# Designing a nanobody against a streptococcal TIGR04540 family protein

The target is a TIGR04540 family protein from Streptococcus: MSSIFDKYEYVAYPATVLTLTSELRVIIDDYREGKLDNREIEEIILFYANNNKEKLFDEDELNITVQRKLGKQRLNVLRNILKNNQK

The starting nanobody, numbered sequentially along its chain: DVQLVESGGGLVQAGGSLRVSCAASGRTSSIYSTGWFRQAPGKEREFVAAIRWIDGFTYYADSVKGRFTISRDSAKNTVYLQMNSLKPEDTAVYYCAANPGPYRLSKPDLDDGIYWGQGTQVTVSS

In silico complex, binder last:
Amino acid sequence: MSSIFDKYEYVAYPATVLTLTSELRVIIDDYREGKLDNREIEEIILFYANNNKEKLFDEDELNITVQRKLGKQRLNVLRNILKNNQK
Amino acid sequence: DVQLVESGGGLVQAGGSLRVSCAASGRTSSIYSTGWFRQAPGKEREFVAAIRWIDGFTYYADSVKGRFTISRDSAKNTVYLQMNSLKPEDTAVYYCAANPGPYRLSKPDLDDGIYWGQGTQVTVSS
Repeated sequence: MSSIFDKYEYVAYPATVLTLTSELRVIIDDYREGKLDNREIEEIILFYANNNKEKLFDEDELNITVQRKLGKQRLNVLRNILKNNQK
Repeated sequence: DVQLVESGGGLVQAGGSLRVSCAASGRTSSIYSTGWFRQAPGKEREFVAAIRWIDGFTYYADSVKGRFTISRDSAKNTVYLQMNSLKPEDTAVYYCAANPGPYRLSKPDLDDGIYWGQGTQVTVSS
């Protein structure tokens, strides 16, 4: 399997909104520290948007727990990635 | 700096069980995951198991899956490898490895700043 989750120790299917949010914090912090490149973080975020939709979104908006727990800077990173991949 | 000390190795009969431990000290807040590798004489070092510290996510080499269990005691900064149903081919020096980054230990890159212990011998007699 050539999934990004074969290369990195991130959880592909977090069980709850809280565990998804915790994973997003770790992933975005790793990206900001240069441990992930732009393509890699995009791939991971889009995977979550497609495969964890019910936890990441509440209808057409990001889940309020995700918004509150990420903080402004991480949330901006997440929103930019989702916007740039407008499908 | 992170220091790793393995313990618990020894001689055990085939079919038996053994638990090895890896105690971490120093700047342990920099540890992302801890894992075990092993090296038999004349063979390359191979990945055995790993556990991510923040939530306990685990993964294993196929050769030990179902027989070995990795776990941790976060209060003691210690990781354990419980080895059951041991076979003579499990004979090796078992090395603890601490990974400061999110890279999977099953895809080893020795230049990624991995911290290594000195190893503990496990010998499984037939």

Every structure and binding effect described here comes from computation, and none has been measured.

## Candidate 1

Q: Is the variant with Y59E, R104G and K107R predicted to bind better than the parent sequence, which for now is the starting nanobody?

A: No, it is predicted to bind worse. The mutations add an acid to CDR2, remove a long basic side chain from CDR3 and swap one base for another nearby. Neither design has a reliable placement on the target, so contacts cannot explain the drop.

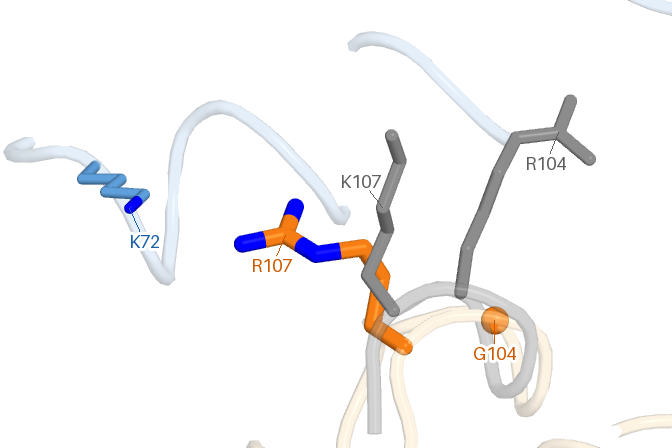
R104G and K107R near target Lys72, with the old binder laid onto the new pose; old side chains are gray, new ones orange and target residues blue. The close-ups each come from a single predicted structure, whose polar contacts are dashed; the discussion ignores those that don't recur across predictions.

## Candidate 2

Q: Which tag fits the predicted binding of S33P with R104G and L105T: better, worse or tie?

A: Worse. Proline restricts the CDR1 backbone, while CDR3 loses a positive charge and some hydrophobic bulk. The binding mode remains uncertain, and no single mutation can be blamed.

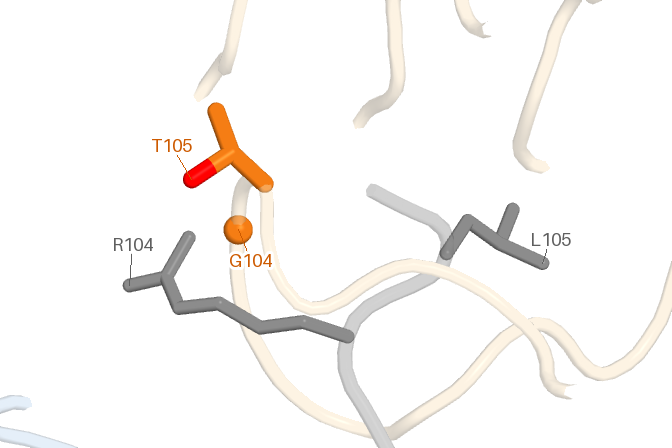
R104G and L105T, with the old binder laid onto the new pose and no target residue close enough to draw.

## Candidate 3

Q: Can we expect R52F, N99Y and Y103F together to give the target a stronger partner?

A: No, a weaker one is predicted. Aromatic rings replace polar side chains in CDR2 and CDR3, and the binder's Tyr103 loses its hydroxyl. The more hydrophobic loops still find no convincing place on the target.

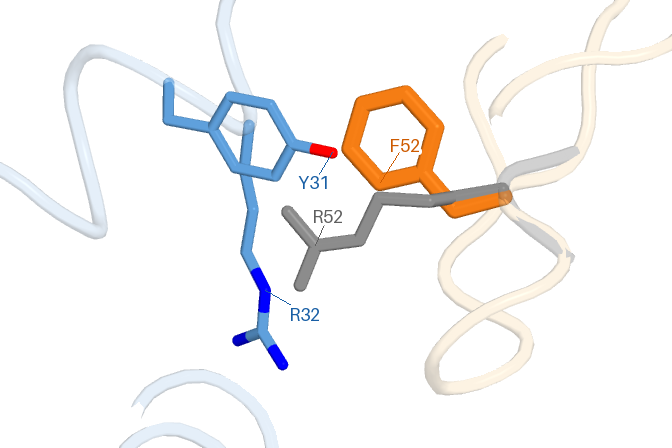
R52F near target Tyr31 and Arg32, with the old binder laid onto the new pose.

## Candidate 4

Q: Is S106R predicted to strengthen or weaken the complex?

A: To weaken it. A small CDR3 serine becomes a long, positively charged arginine. With no trustworthy pose before or after, the cause stays open.

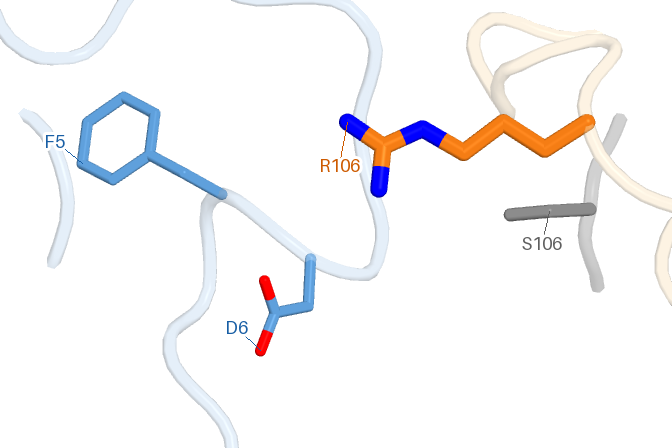
S106R near target Phe5 and Asp6.

## Candidate 5

Q: In which direction, if any, do Y32M, R52H and Y59D move predicted binding?

A: Downward. The binder gives up tyrosine rings in CDR1 and CDR2, along with the reach and dependable charge of Arg52. Its placement is still unresolved, so we cannot tell which loss matters.

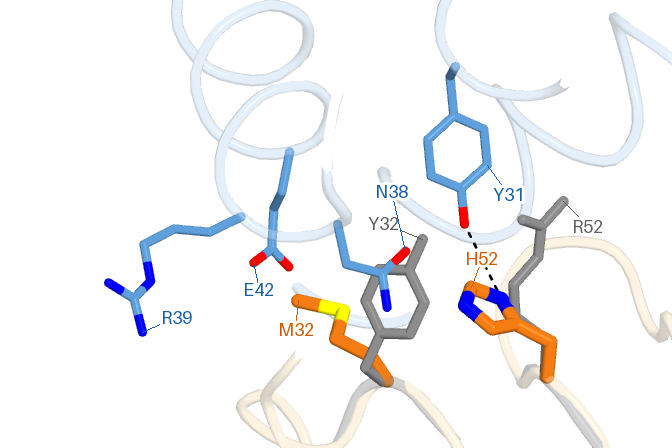
Y32M and R52H near target Tyr31, Asn38, Arg39 and Glu42, with the old binder laid onto the new pose.

## Candidate 6

Q: Is the F57R variant predicted to be the better binder?

A: No, it comes out worse. A flexible cation replaces a hydrophobic ring in CDR2, and there are no dependable contacts to compare. The starting nanobody remains the parent sequence.

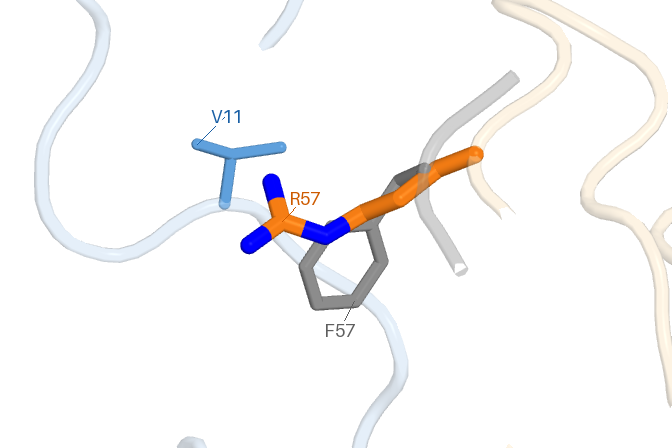
F57R near target Val11.

## Candidate 7

Q: How should we tag G56E for predicted binding: better, worse or tie?

A: Better, and it becomes the parent sequence. The nanobody now takes up a credible pose, yet its new Glu56 makes no lasting contact with the target, so direct contacts do not explain the gain. Glycine is unusually flexible, and replacing it may help settle the shape of CDR2.

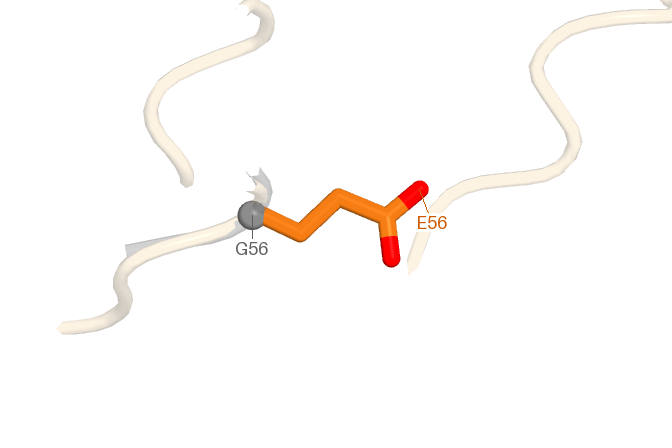
G56E, with the old binder laid onto the new pose and no target residue close enough to draw.

## Candidate 8

Q: Should we expect I54Y to give the target a stronger partner than the parent sequence?

A: No, the prediction is a weaker one. Ile54 in CDR2 only grazes Val26 on a target helix, and with tyrosine there the pose becomes uncertain. The larger ring may be hard to accommodate in this particular parent sequence.

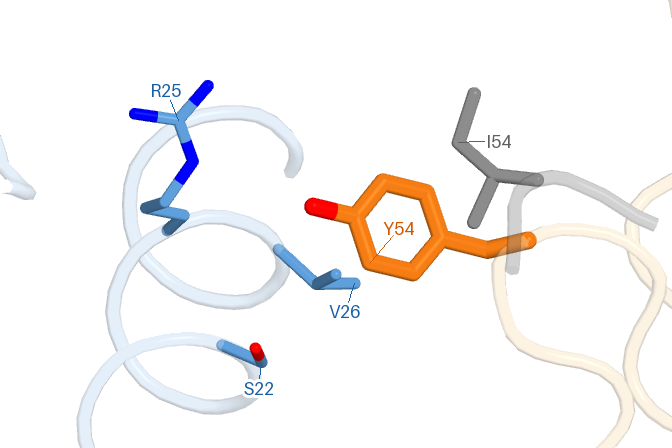
I54Y near target Ser22, Arg25 and Val26.

## Candidate 9

Q: Does R104G, on its own, strengthen or weaken the modelled complex?

A: It weakens it greatly. In the parent sequence, Arg104 of CDR3 hydrogen bonds to the backbone of target Phe5, Tyr8 and Tyr10 and lies against Asp6, Tyr8 and Glu9. Its own backbone pairs with that of target Lys7.

With glycine, no reliable pose survives. Arginine offers reach, hydrogen bond donors and a positive charge to this acidic stretch, so it probably serves as an anchor.

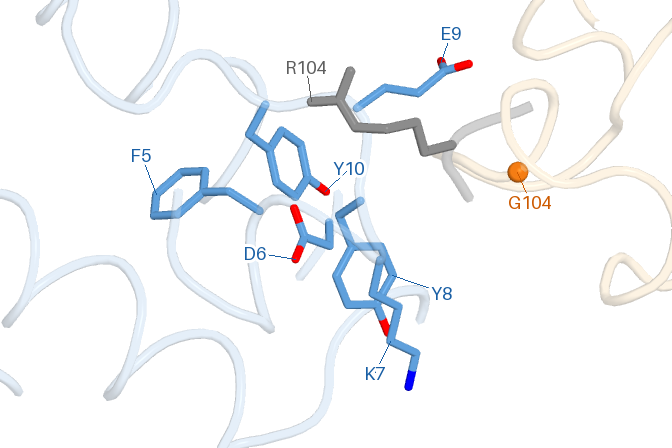
R104G beside target Phe5 through Tyr10, with the variant laid onto the earlier design's pose.

## Candidate 10

Q: Which way, if at all, does predicted binding move with Y32T?

A: Sharply downward. Tyr32 in CDR1 hydrogen bonds to target Asp30 and rests against both Asp30 and Lys35. The threonine variant has no dependable pose. Threonine keeps a hydroxyl, but it is probably too short to reach the acid, and it has no ring to lay against the lysine.

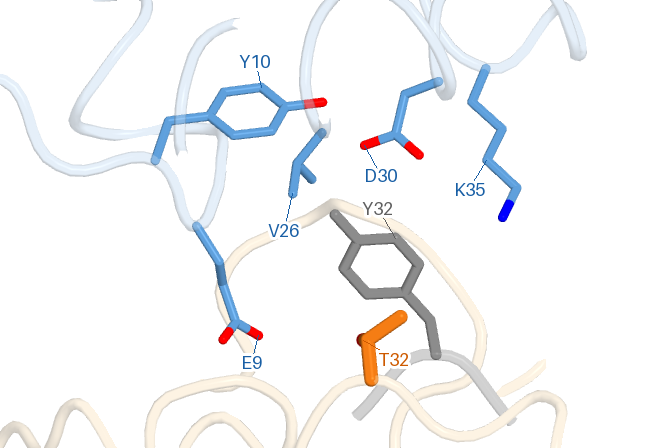
Y32T near target Glu9, Tyr10, Val26, Asp30 and Lys35.

## Candidate 11

Q: Is the L105W variant predicted to be the better binder?

A: Yes, by a wide margin, and it joins G56E in the parent sequence. Leu105 in CDR3 only brushes target Glu9, whereas Trp105 hydrogen bonds to it through the main chain.

The neighbours shift too. The binder's Arg52 now packs against target Val26, and its Pro102 against Tyr10. Its Tyr59 moves a hydrogen bond from the side chain of Glu9 to that residue's backbone, while its Ser33 and Arg52 lose their hydrogen bonds to Glu9. Since the new bond at position 105 does not use the indole ring, tryptophan may act by reseating the loops.

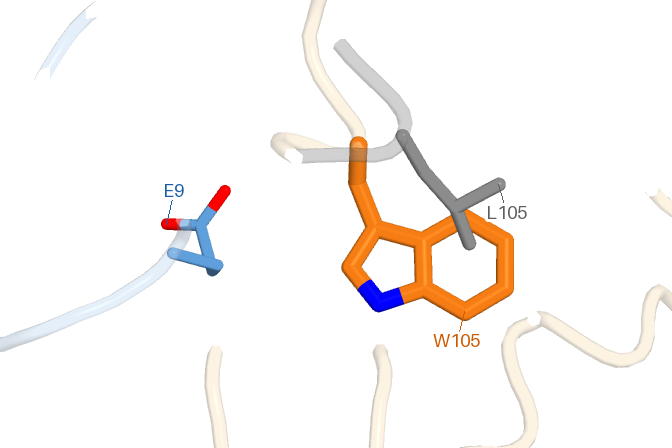
L105W beside target Glu9.

## Candidate 12

Q: Is the prediction for F57Y with R104G and W105F better, worse or a tie?

A: Far worse. In the parent sequence, Phe57 rests on target Val11, Trp105 bonds to Glu9, and Arg104 grips the stretch from Phe5 to Glu9, now with a salt bridge to Glu9. The variant has no credible pose. R104G was very damaging alone and is the likeliest cause, which leaves the two aromatic swaps unjudged.

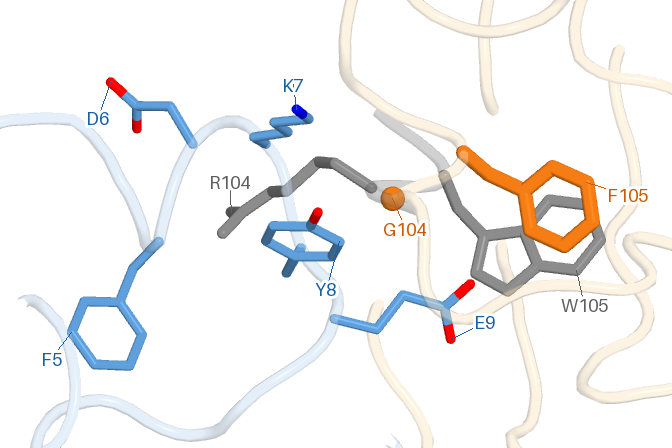
R104G and W105F beside target Phe5 through Glu9.

## Candidate 13

Q: Would R52T, I54T and R104T be expected to give the target a stronger partner?

A: No, a much weaker one is predicted. The binder's Arg52 forms a salt bridge with target Glu23 and, like Ile54, packs against Val26, while Arg104 holds Phe5 through Glu9. With the threonines, the pose is no longer reliable. Short, neutral side chains presumably cannot reach these acids or cover the valine as well, though we cannot separate their effects.

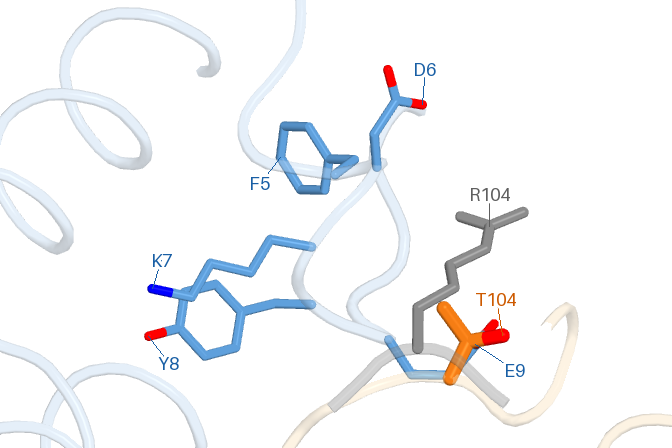
R104T beside target Phe5 through Glu9, with the variant laid onto the earlier design's pose.

## Candidate 14

Q: Do I54Y, F57R and K107L together strengthen or weaken the predicted complex?

A: They strengthen it, and all three enter the parent sequence. Tyr54 keeps isoleucine's contact with target Val26 and extends to Asp29, packing against it and forming a hydrogen bond. Arg57 lies against target Val11, as phenylalanine did. Lys107 in CDR3 only skimmed target Asp6, and Leu107 has no persistent contact.

The bond to Asp29 is a plausible source of the gain, but no mutation is isolated here. I54Y and F57R each lowered predicted binding when tried alone in earlier parent sequences, so their value may depend on Trp105 or on the mutations that accompany them.

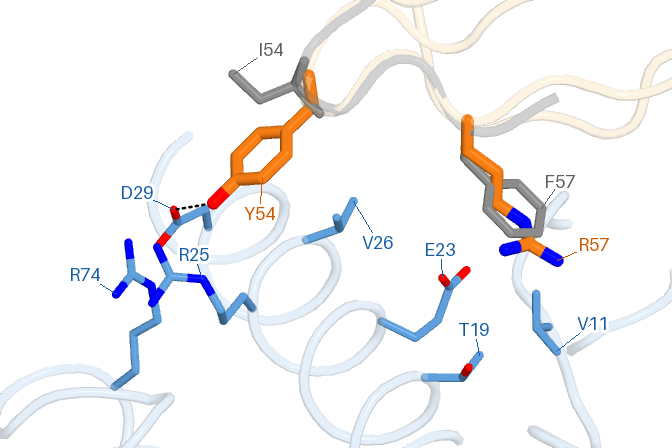
I54Y and F57R near target Val11, Glu23, Val26 and Asp29.

## Candidate 15

Q: In which direction, if any, do W53R, P100D and D112A move predicted binding?

A: In neither: it stays about the same, and the parent sequence is kept. Binder positions 53 in CDR2 and 112 in CDR3 have no stable target contact before or after. Asp100 in CDR3, like the proline it replaces, only grazes target Lys35, with no salt bridge. These positions seem too peripheral to matter much, although opposing effects could cancel.

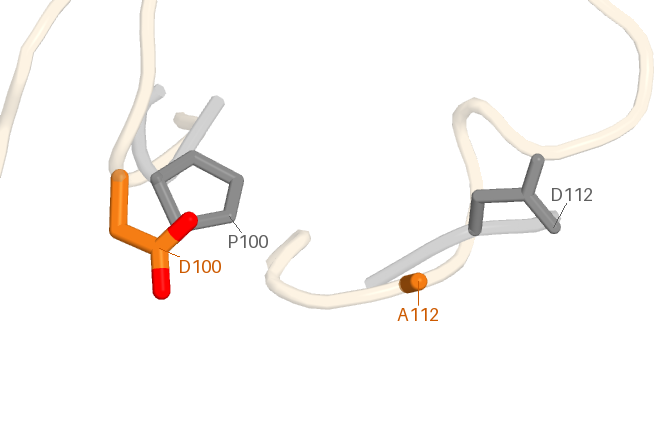
P100D and D112A, with no target residue close enough to draw.

## Candidate 16

Q: Is the P102N variant predicted to be the better binder?

A: No, it is predicted to be far worse. Pro102 in CDR3 nestles against target Tyr8, Tyr10 and Lys35, and its backbone hydrogen bonds with that of Glu9. With asparagine, the placement becomes uncertain. Proline's nonpolar ring suits aromatic neighbours and stiffens the loop, and a flexible, polar residue probably loses both benefits.

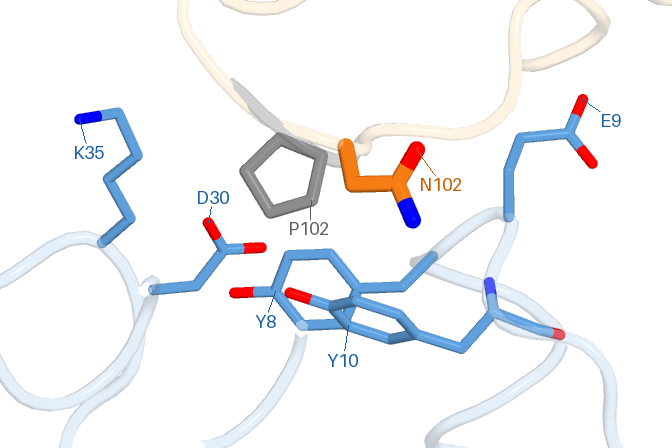
P102N near target Tyr8, Glu9, Tyr10, Asp30 and Lys35.

## What this target wants from a binder

The best design is candidate 14, carrying I54Y, G56E, F57R, L105W and K107L. It has a confidently modelled interface and is predicted to bind far better than the starting nanobody.

Its sequence: DVQLVESGGGLVQAGGSLRVSCAASGRTSSIYSTGWFRQAPGKEREFVAAIRWYDERTYYADSVKGRFTISRDSAKNTVYLQMNSLKPEDTAVYYCAANPGPYRWSLPDLDDGIYWGQGTQVTVSS

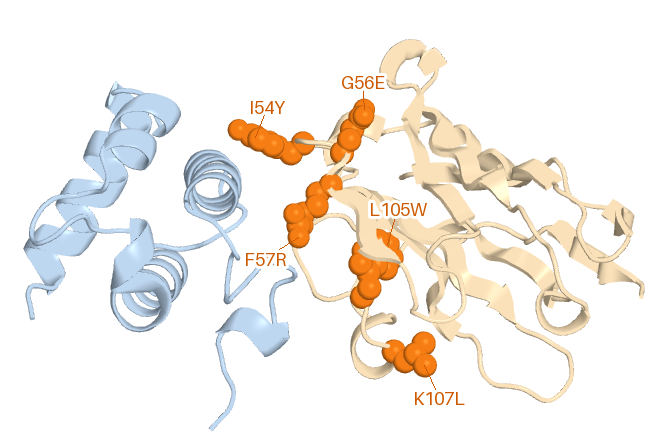
The whole final complex, with the target pale blue, the binder pale orange and side chains that differ from the start as orange spheres.

The predictions favor a CDR3 that fits closely along the target's Phe5 to Tyr10 stretch. That means a rigid proline at binder position 102, against target Tyr8 and Tyr10, and a long, positive arginine at 104, bonding to the target backbone and Glu9. Tryptophan is preferred to leucine at 105, and the binder's Tyr103 adds packing against target Tyr8.

Along the target's helix, they favor side chains that combine packing with a polar tip able to reach an acid: binder Tyr32 for Asp30, Arg52 for Glu23 and, in the final combination, Tyr54 for Asp29. The latter two also cover target Val26. Binder Arg57 and Tyr59 pack against target Val11 and Glu9, and glutamate is preferred to glycine at 56 despite making no steady contact.

The predictions argue most strongly against shortening the binder's Arg104 or Tyr32 and against trading Pro102 for asparagine. The changes tried at 53, 100 and 112 offer no net gain, and mutations at 54 and 57 are best judged in the sequence that will carry them.